Designing a minibinder against a transcriptional repressor from Bacillota

Target: MIRLHERLQFLQEKLTAKNYRVTPQRLLIMQIFCDHEGEHLSAEDIHRLVQEQFPEIGLATVYRTLELFAKMGIIERVHFGDGKNRYELSQHGKHAHHHLICIKCGDVAEVNEDLLERLERSIGEVYEFDILDHQVKFYGYCHRCRRGESK

Starting binder: GSEYLYSREEIYRQLQDFGEDFFRDREEYAREDEDYDPEEYREYSRLQREIFEEVEREKMEELGIDEEFNVEEFLLLFIKFFRRYREEARARA

Modelled complex:
Amino acid sequence: MIRLHERLQFLQEKLTAKNYRVTPQRLLIMQIFCDHEGEHLSAEDIHRLVQEQFPEIGLATVYRTLELFAKMGIIERVHFGDGKNRYELSQHGKHAHHHLICIKCGDVAEVNEDLLERLERSIGEVYEFDILDHQVKFYGYCHRCRRGESK
Amino acid sequence: GSEYLYSREEIYRQLQDFGEDFFRDREEYAREDEDYDPEEYREYSRLQREIFEEVEREKMEELGIDEEFNVEEFLLLFIKFFRRYREEARARA
């Protein structure tokens, strides 16, 4: 896929620039994120998916790869308050860095960036600050949990 | 344009490097088992390395002399290689 190819090429460039090896397991984990875009995968989810093609790769290898990708800004670590780290592909620039997190069922939704751009401009003007990046998390109840439909 | 491409020689080197890491990691993992038997593992490992090398030769023969691969094709090649190796290893078990 054109999108997968571009992301693998981006990963290759990032790894090579820092003298990291471009190994098949690192490429595979990137493919998993591309195939599951919009999902917030735990390390265990990723490990299960990796094992479908590389069954001898353990969870420790997955964690080391996730730590590397997070350090390099390739993925973002998202903590939902349930004691599990979840991961997603980093969005360049002004895309969805914001999450609505249901404290009851754990569902996550993305906030429309258009709603936050005006706020960012106001903050930058008031505080004379050049905002380069942001992340916003809102905790509450999804529409189902508000109505008592989810347990 | 400026996309990096993998040559046949580089793919061979990458398979060799992967194999070295793979078998080292398997031995390290096996040593953690209380029932680890060095002689038994050595015979098992010898067979597995032979199968790995056979599949490696098979895959290298499928590649054109001047054929080049982008990074996505490179990943796919390794996925197919490992599936073939695993199938062969299980068939000979």
């Amino acid at each position: 896929m054109i999108r997968l190819h571009e992301r693998l090429q981006f990963l290759q460039e990032k790894l090579t620039a820092k003298n990291y090896r471009v190994t098949p397991q690192r490429l595979l984990i990137m493919q998993i994120f591309c195939d599951h875009e919009g999902e917030h995968l735990s390390a265990e989810d990723i490990h299960r998916l990796v094992q479908e093609q590389f069954p001898e790769i353990g969870l420790a290898t997955v964690y080391r790869t996730l730590e590397l990708f997070a350090k390099m800004g390739i993925i973002e670590r998202v903590h939902f308050g349930d004691g599990k780290n979840r991961y997603e592909l980093s969005q360049h620039g002004k895309h969805a860095h914001h999450h609505l997190i249901c404290i009851k069922c754990g569902d996550v939704a993305e906030v429309n960036e258009d709603l936050l751009e005006r706020l960012e401009r106001s903050i930058g003007e008031v505080y004379e600050f050049d905002i380069l990046d942001h992340q916003v998390k809102f905790y509450g109840y999804c529409h189902r949990c508000r109505r008592g439909e989810s347990k | 344009g400026s996309e990096y491409l993998y040559s046949r020689e580089e793919i061979y080197r990458q398979l060799q490097d992967f194999g070295e890491d793979f078998f080292r990691d398997r031995e390290e993992y096996a040593r953690e088992d209380e029932d680890y038997d060095p002689e038994e593992y050595r015979e098992y490992s010898r067979l597995q390395r032979e199968i790995f090398e056979e599949v490696e030769r098979e895959k290298m023969e499928e590649l054109g002399i001047d054929e080049e691969f982008n990074v996505e094709e490179f990943l796919l090649l390794f996925i197919k290689f490992f599936r073939r190796y695993r199938e062969e290893a299980r068939a000979r078990a």

All structures and changes in binding described here are computed predictions, unconfirmed by measurement.

1. Problem: The starting binder is the first incumbent, or best design so far. Its loop residue Glu3 hydrogen-bonds to target His5 and touches Gln9, while its Arg86 bonds to the target's Gln53 backbone and touches Pro55. Would Glu3Asp + Arg86Met leave it binding any differently? Solution: Yes, more weakly, by prediction, and with no reliable placement. Aspartate may fall short of His5, and methionine's side chain cannot donate a hydrogen bond.

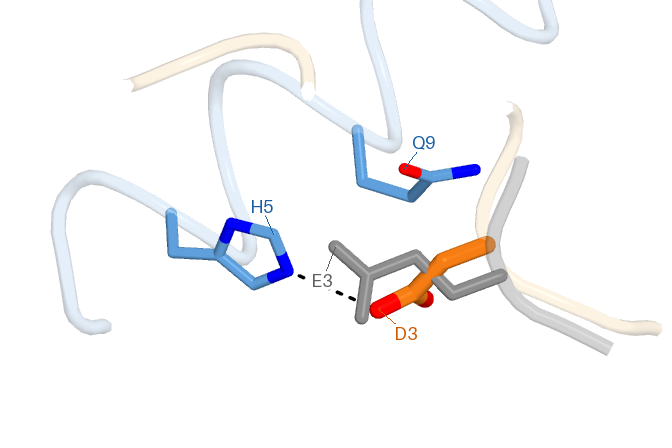
Glu3Asp near target His5 and Gln9, with the old side chain gray, the new one orange and target residues blue. These views use one predicted model apiece and draw its polar contacts as dashes; the text counts only contacts that most of the models share.

2. Problem: Binder Asp21 forms a salt bridge with target Arg21, Glu72 rests against target Leu4, His5 and Leu8, and Phe78 covers target Pro24. How would Asp21Pro + Glu72Asn + Phe78Asn change engagement? Solution: Predicted engagement weakens greatly, and the pose is uncertain. Losing the salt bridge, putting proline in a helix or removing an aromatic ring could each contribute.

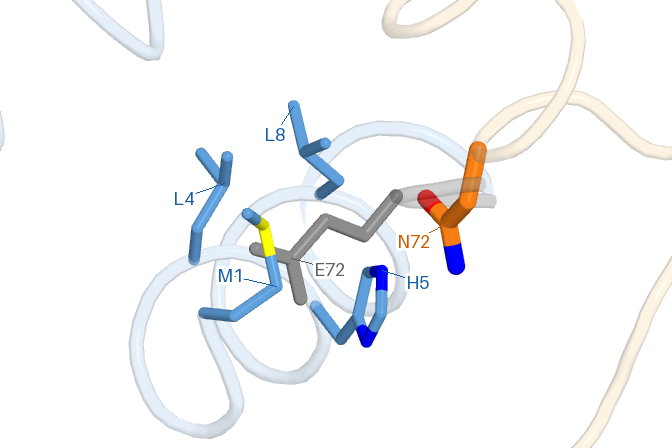
Glu72Asn near target Leu4, His5 and Leu8.

3. Problem: Phe22, in the binder's first helix, lies against target Glu56. State how Phe22Asp alters the interaction. Solution: The modelled interaction is greatly diminished, leaving no trustworthy pose. Aspartate probably both sacrifices nonpolar contact and repels Glu56.

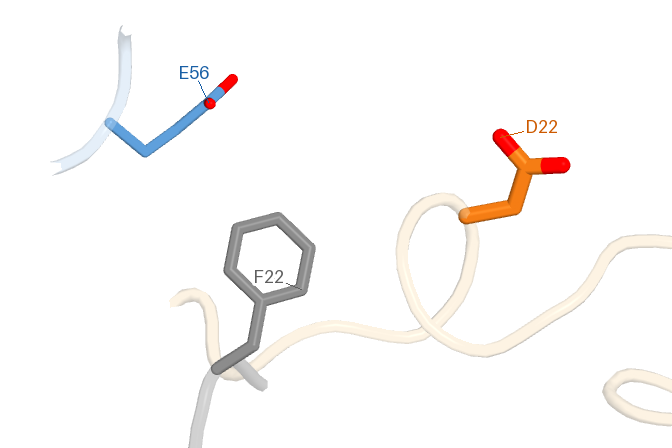
Phe22Asp near target Glu56, overlaid on the earlier pose.

4. Problem: Glu72, in the binder's third helix, meets target Leu4, His5 and Leu8. Would Glu72Gly make binding differ from the incumbent's? Solution: No, predicted binding is essentially the same, and the incumbent stays. Glycine only grazes His5 and Leu8, and binder Phe18 loses target Phe54. The glutamate side chain seems to contribute little.

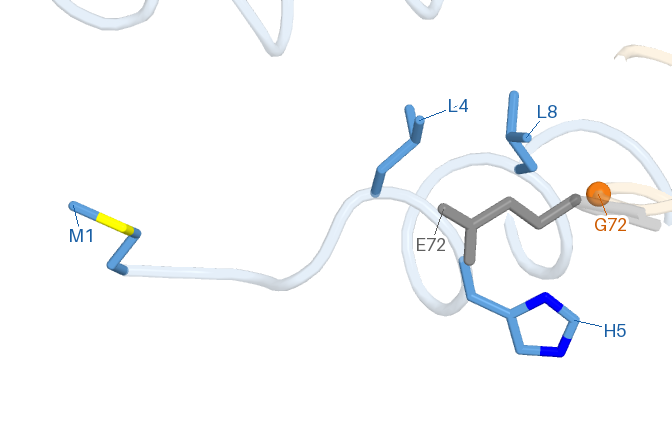
Glu72Gly near target Leu4, His5 and Leu8.

5. Problem: Binder Tyr6 hydrogen-bonds to target Gln12, Phe82 lies on target Phe54, and Arg86 holds the target's Gln53 backbone. How would Tyr6His + Phe82Asn + Arg86Tyr change engagement? Solution: Computed engagement weakens, and the binder's position is unresolved. Asparagine seems a poor partner for the Phe54 ring, though any of the mutations could be responsible.

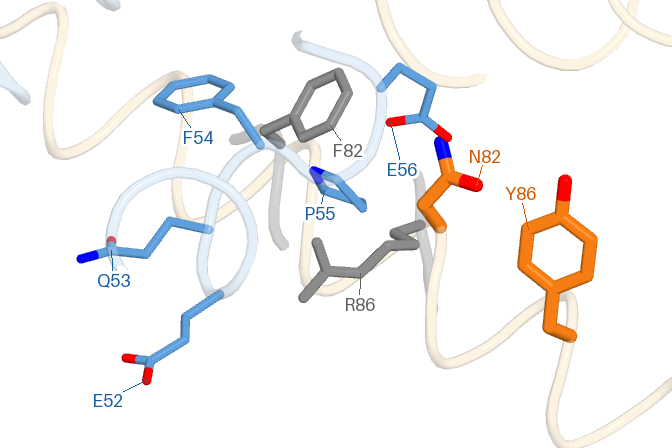
Arg86Tyr and Phe82Asn near target Gln53, Phe54 and Pro55, overlaid on the earlier pose.

6. Problem: Binder Tyr6 bonds to target Gln12, Glu72 sits by target Leu4, His5 and Leu8, and Arg86 reaches target Gln53 and Pro55. State how Tyr6Arg + Glu72Leu + Arg86Lys alters the interaction. Solution: It is predicted to be greatly diminished, with no dependable pose. Losing the tyrosine's bond is one possible cause, but the effects cannot be separated.

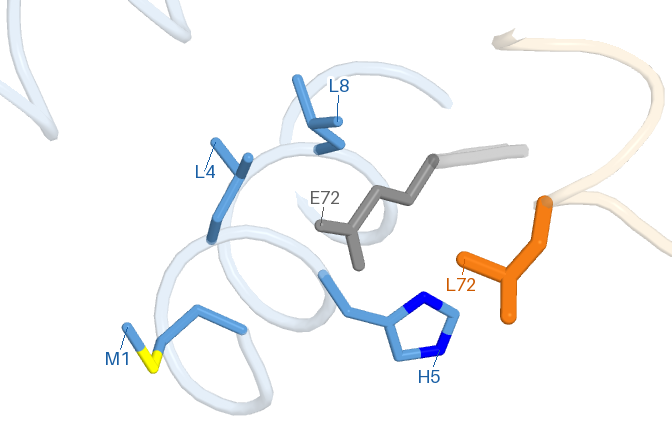
Glu72Leu near target Leu4, His5 and Leu8, overlaid on the earlier pose.

7. Problem: Binder Tyr4 leans on target Gln12, and Phe78 on target Pro24. Would Tyr4Asp + Phe78Glu leave the design binding any differently? Solution: Yes, the prediction is weaker binding, without a clear pose. Both mutations swap rings for acids, which are likely costly to bury against uncharged partners.

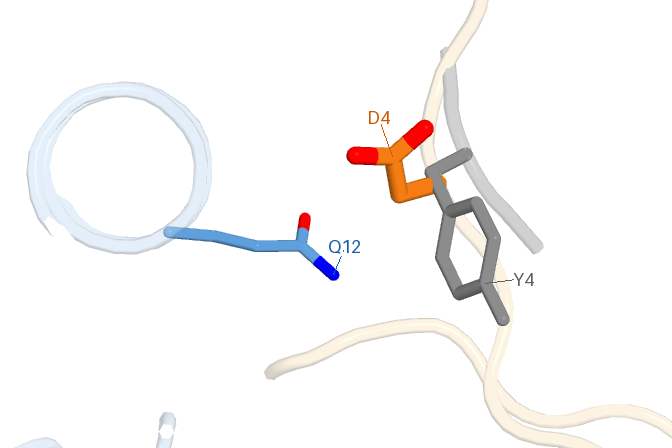
Tyr4Asp near target Gln12.

8. Problem: Tyr6, in the binder's opening loop, hydrogen-bonds to target Gln12. How would Tyr6Gln alone change engagement? Solution: Modelled engagement weakens sharply, and the binder cannot be placed with confidence. Glutamine can also hydrogen-bond, so tyrosine's reach or rigid ring probably matters, consistent with the histidine and arginine designs.

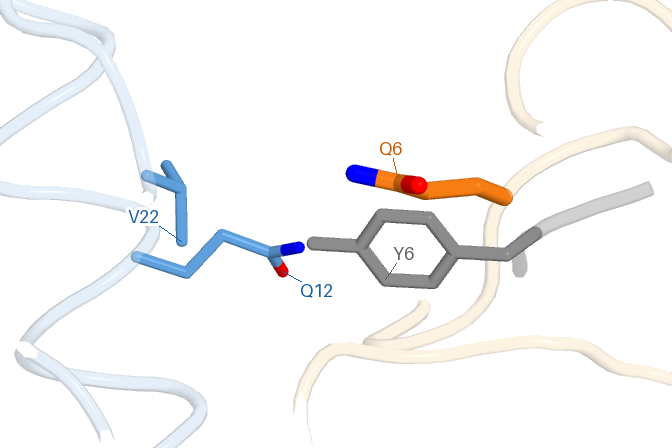
Tyr6Gln near target Gln12 and Val22, overlaid on the earlier pose.

9. Problem: Binder Phe22 touches target Glu56, and Phe82 touches target Phe54. State how Phe22Leu + Phe82Met alters the interaction. Solution: The predicted interaction is greatly enhanced, and this design becomes the incumbent. Leu22 keeps Glu56, while Met82 meets both Phe54 and Glu56. The gain comes despite binder Phe18 losing Phe54 and binder Arg13 approaching the like-charged target Arg21. Flexible side chains that remain nonpolar may fit this target loop better, though neither mutation is tested alone.

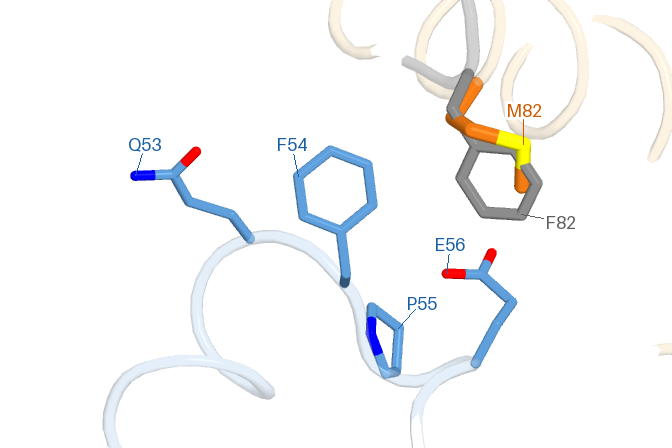
Phe82Met near target Phe54 and Glu56.

10. Problem: In the new incumbent, third-helix Phe74 covers target Pro24 and Leu27. Would Phe74Gln leave it binding any differently? Solution: Yes, much more weakly in the model. Gln74 keeps Leu27 but loses Pro24, and binder Tyr6 moves its hydrogen bond from the target's Val22 backbone to Gln12. This nonpolar patch likely needs a broad hydrophobic partner.

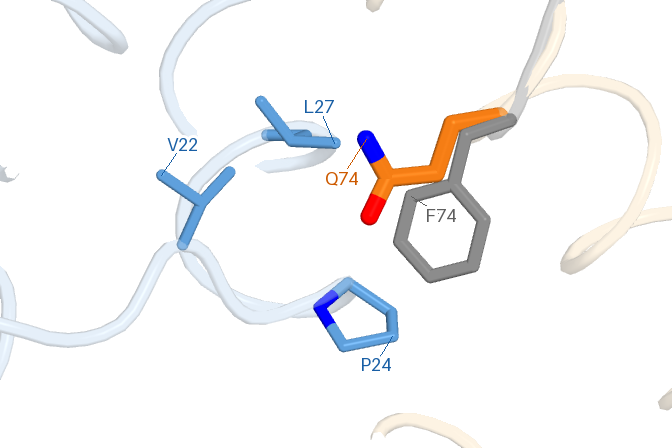
Phe74Gln near target Pro24 and Leu27.

11. Problem: Tyr44, in the binder's second helix, makes no lasting contact with the target. How would Tyr44Arg change engagement? Solution: Predicted engagement strengthens, and Arg44 is carried forward. It makes no lasting contact either, so the effect is presumably indirect. Binder Glu3, Tyr6 and Phe18 regain target His5, Gln12 and Pro24, respectively. Binder Arg13 moves clear of target Arg21, while Met82 loses target Glu56.

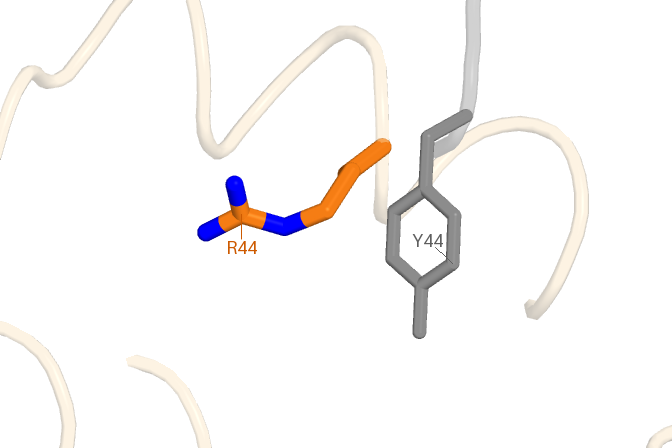
Tyr44Arg, with no target residue close enough to draw.

12. Problem: The incumbent's Glu72 still adjoins target Leu4, His5 and Leu8. State how Glu72Leu alone alters the interaction. Solution: The computed interaction is diminished. Leucine keeps those neighbours and adds target Met1, but the binder's opening loop rearranges its hydrogen bonds and its Phe18 loses target Pro24 and Phe54. Since glycine is tolerated here, a branched side chain may nudge the binder out of position.

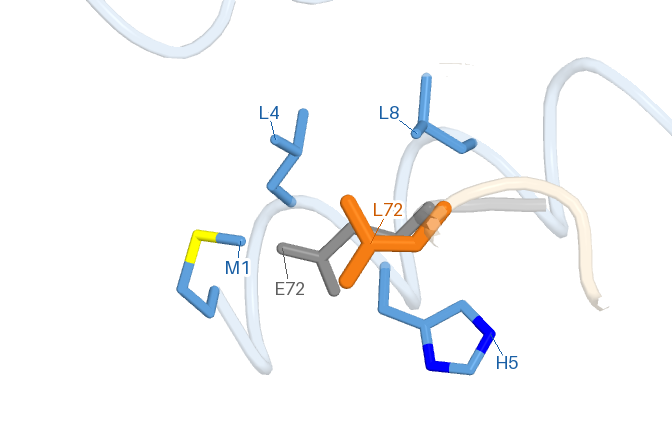
Glu72Leu near target Met1, Leu4, His5 and Leu8.

13. Problem: Arg26, in the binder's first helix, just brushes target Glu56. Would Arg26Tyr make binding differ from the incumbent's? Solution: Yes, predicted binding is far weaker. Tyr26 finds no stable contact, and binder Asp21, Leu22 and Arg86 lose target Gln25, Ile57 and the Glu52 backbone, respectively. With these neighbours, tyrosine apparently fails to replace arginine's attraction to the acidic Glu56.

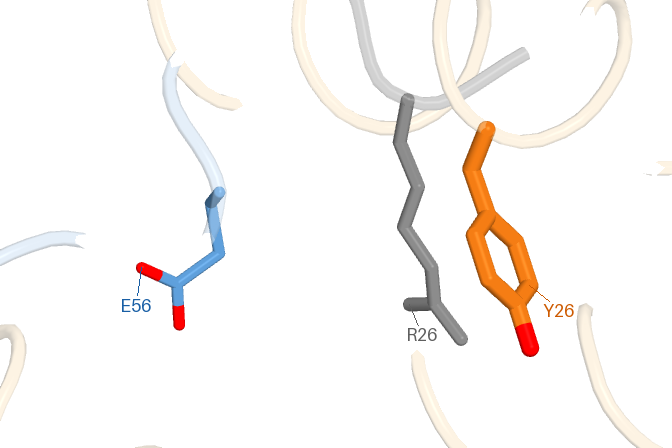
Arg26Tyr near target Glu56.

14. Problem: Binder Asp25 hydrogen-bonds to target Thr61, Glu28 forms a salt bridge with target Arg64, and Leu75 nestles against target Leu27, Leu28 and Gln31. How would Asp25Trp + Glu28Val + Leu75Ile change engagement? Solution: Engagement is expected to weaken greatly, and the pose is doubtful. Removing the acids probably breaks their polar links, and isoleucine's different branching may also fit poorly.

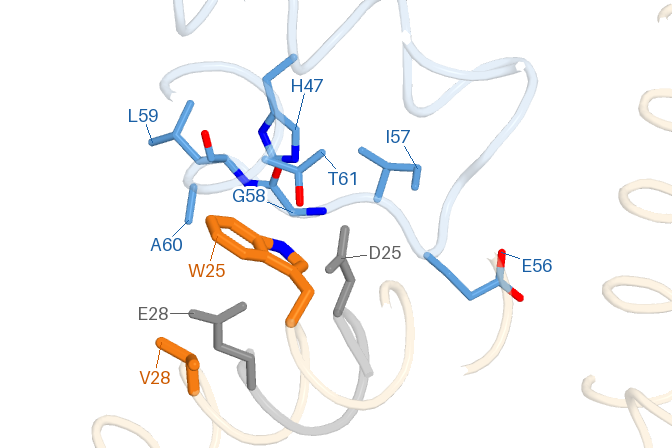
Asp25Trp and Glu28Val near target Ile57, Gly58 and Thr61, overlaid on the earlier pose.

15. Problem: Binder Arg26 skims target Glu56, second-helix Gln48 has no steady target partner, and Arg86 bonds to the target's Glu52 backbone and touches Pro55. State how Arg26Tyr + Gln48Met + Arg86Lys alters the interaction. Solution: The predicted interaction is enhanced, making this the incumbent. Tyr26 and Met48 both settle against Glu56, and Lys86 preserves arginine's contacts. Binder Tyr85 gains a hydrogen bond to Glu56, and Asp25 gains target Ile57 and the Gly58 backbone, although binder Arg83 loses target Gln53. Because Arg26Tyr alone is unfavorable, the combination seems to matter, perhaps with Met48 supporting the ring.

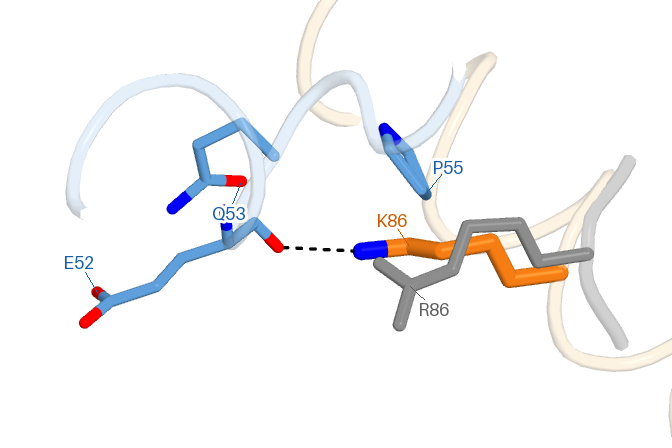
Arg86Lys near target Glu52, Gln53 and Pro55.

The best design overall carries Phe22Leu + Arg26Tyr + Tyr44Arg + Gln48Met + Phe82Met + Arg86Lys. It is predicted to bind far better than the starting binder, with a confidently modelled interface.

Final binder: GSEYLYSREEIYRQLQDFGEDLFRDYEEYAREDEDYDPEEYRERSRLMREIFEEVEREKMEELGIDEEFNVEEFLLLFIKFMRRYKEEARARA

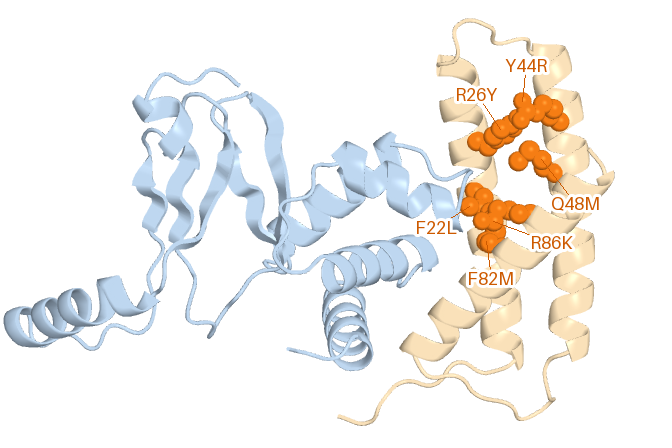
The final complex, with the target pale blue, the binder pale orange and mutated side chains as orange spheres.

The predictions favor hydrophobic binder residues at 18, 71, 74, 75 and 78 over target Leu8, Pro24, Leu27 and Leu28, with Phe74 the best supported. Around target Phe54 to Ile57, they favor Leu22 with Met82, and Tyr26 when accompanied by Met48 and Lys86. The main polar links run from binder Tyr6 to target Gln12, Glu3 to His5, Asp21 to Arg21, Asp25 to Thr61, Tyr85 to Glu56 and Lys86 to the Glu52 backbone. Of these, only Tyr6 is tested alone. Away from the interface, binder position 44 prefers arginine to tyrosine.

The predictions argue against an acid at binder position 22, glutamine at 6 or 74, leucine at 72 and tyrosine introduced by itself at 26.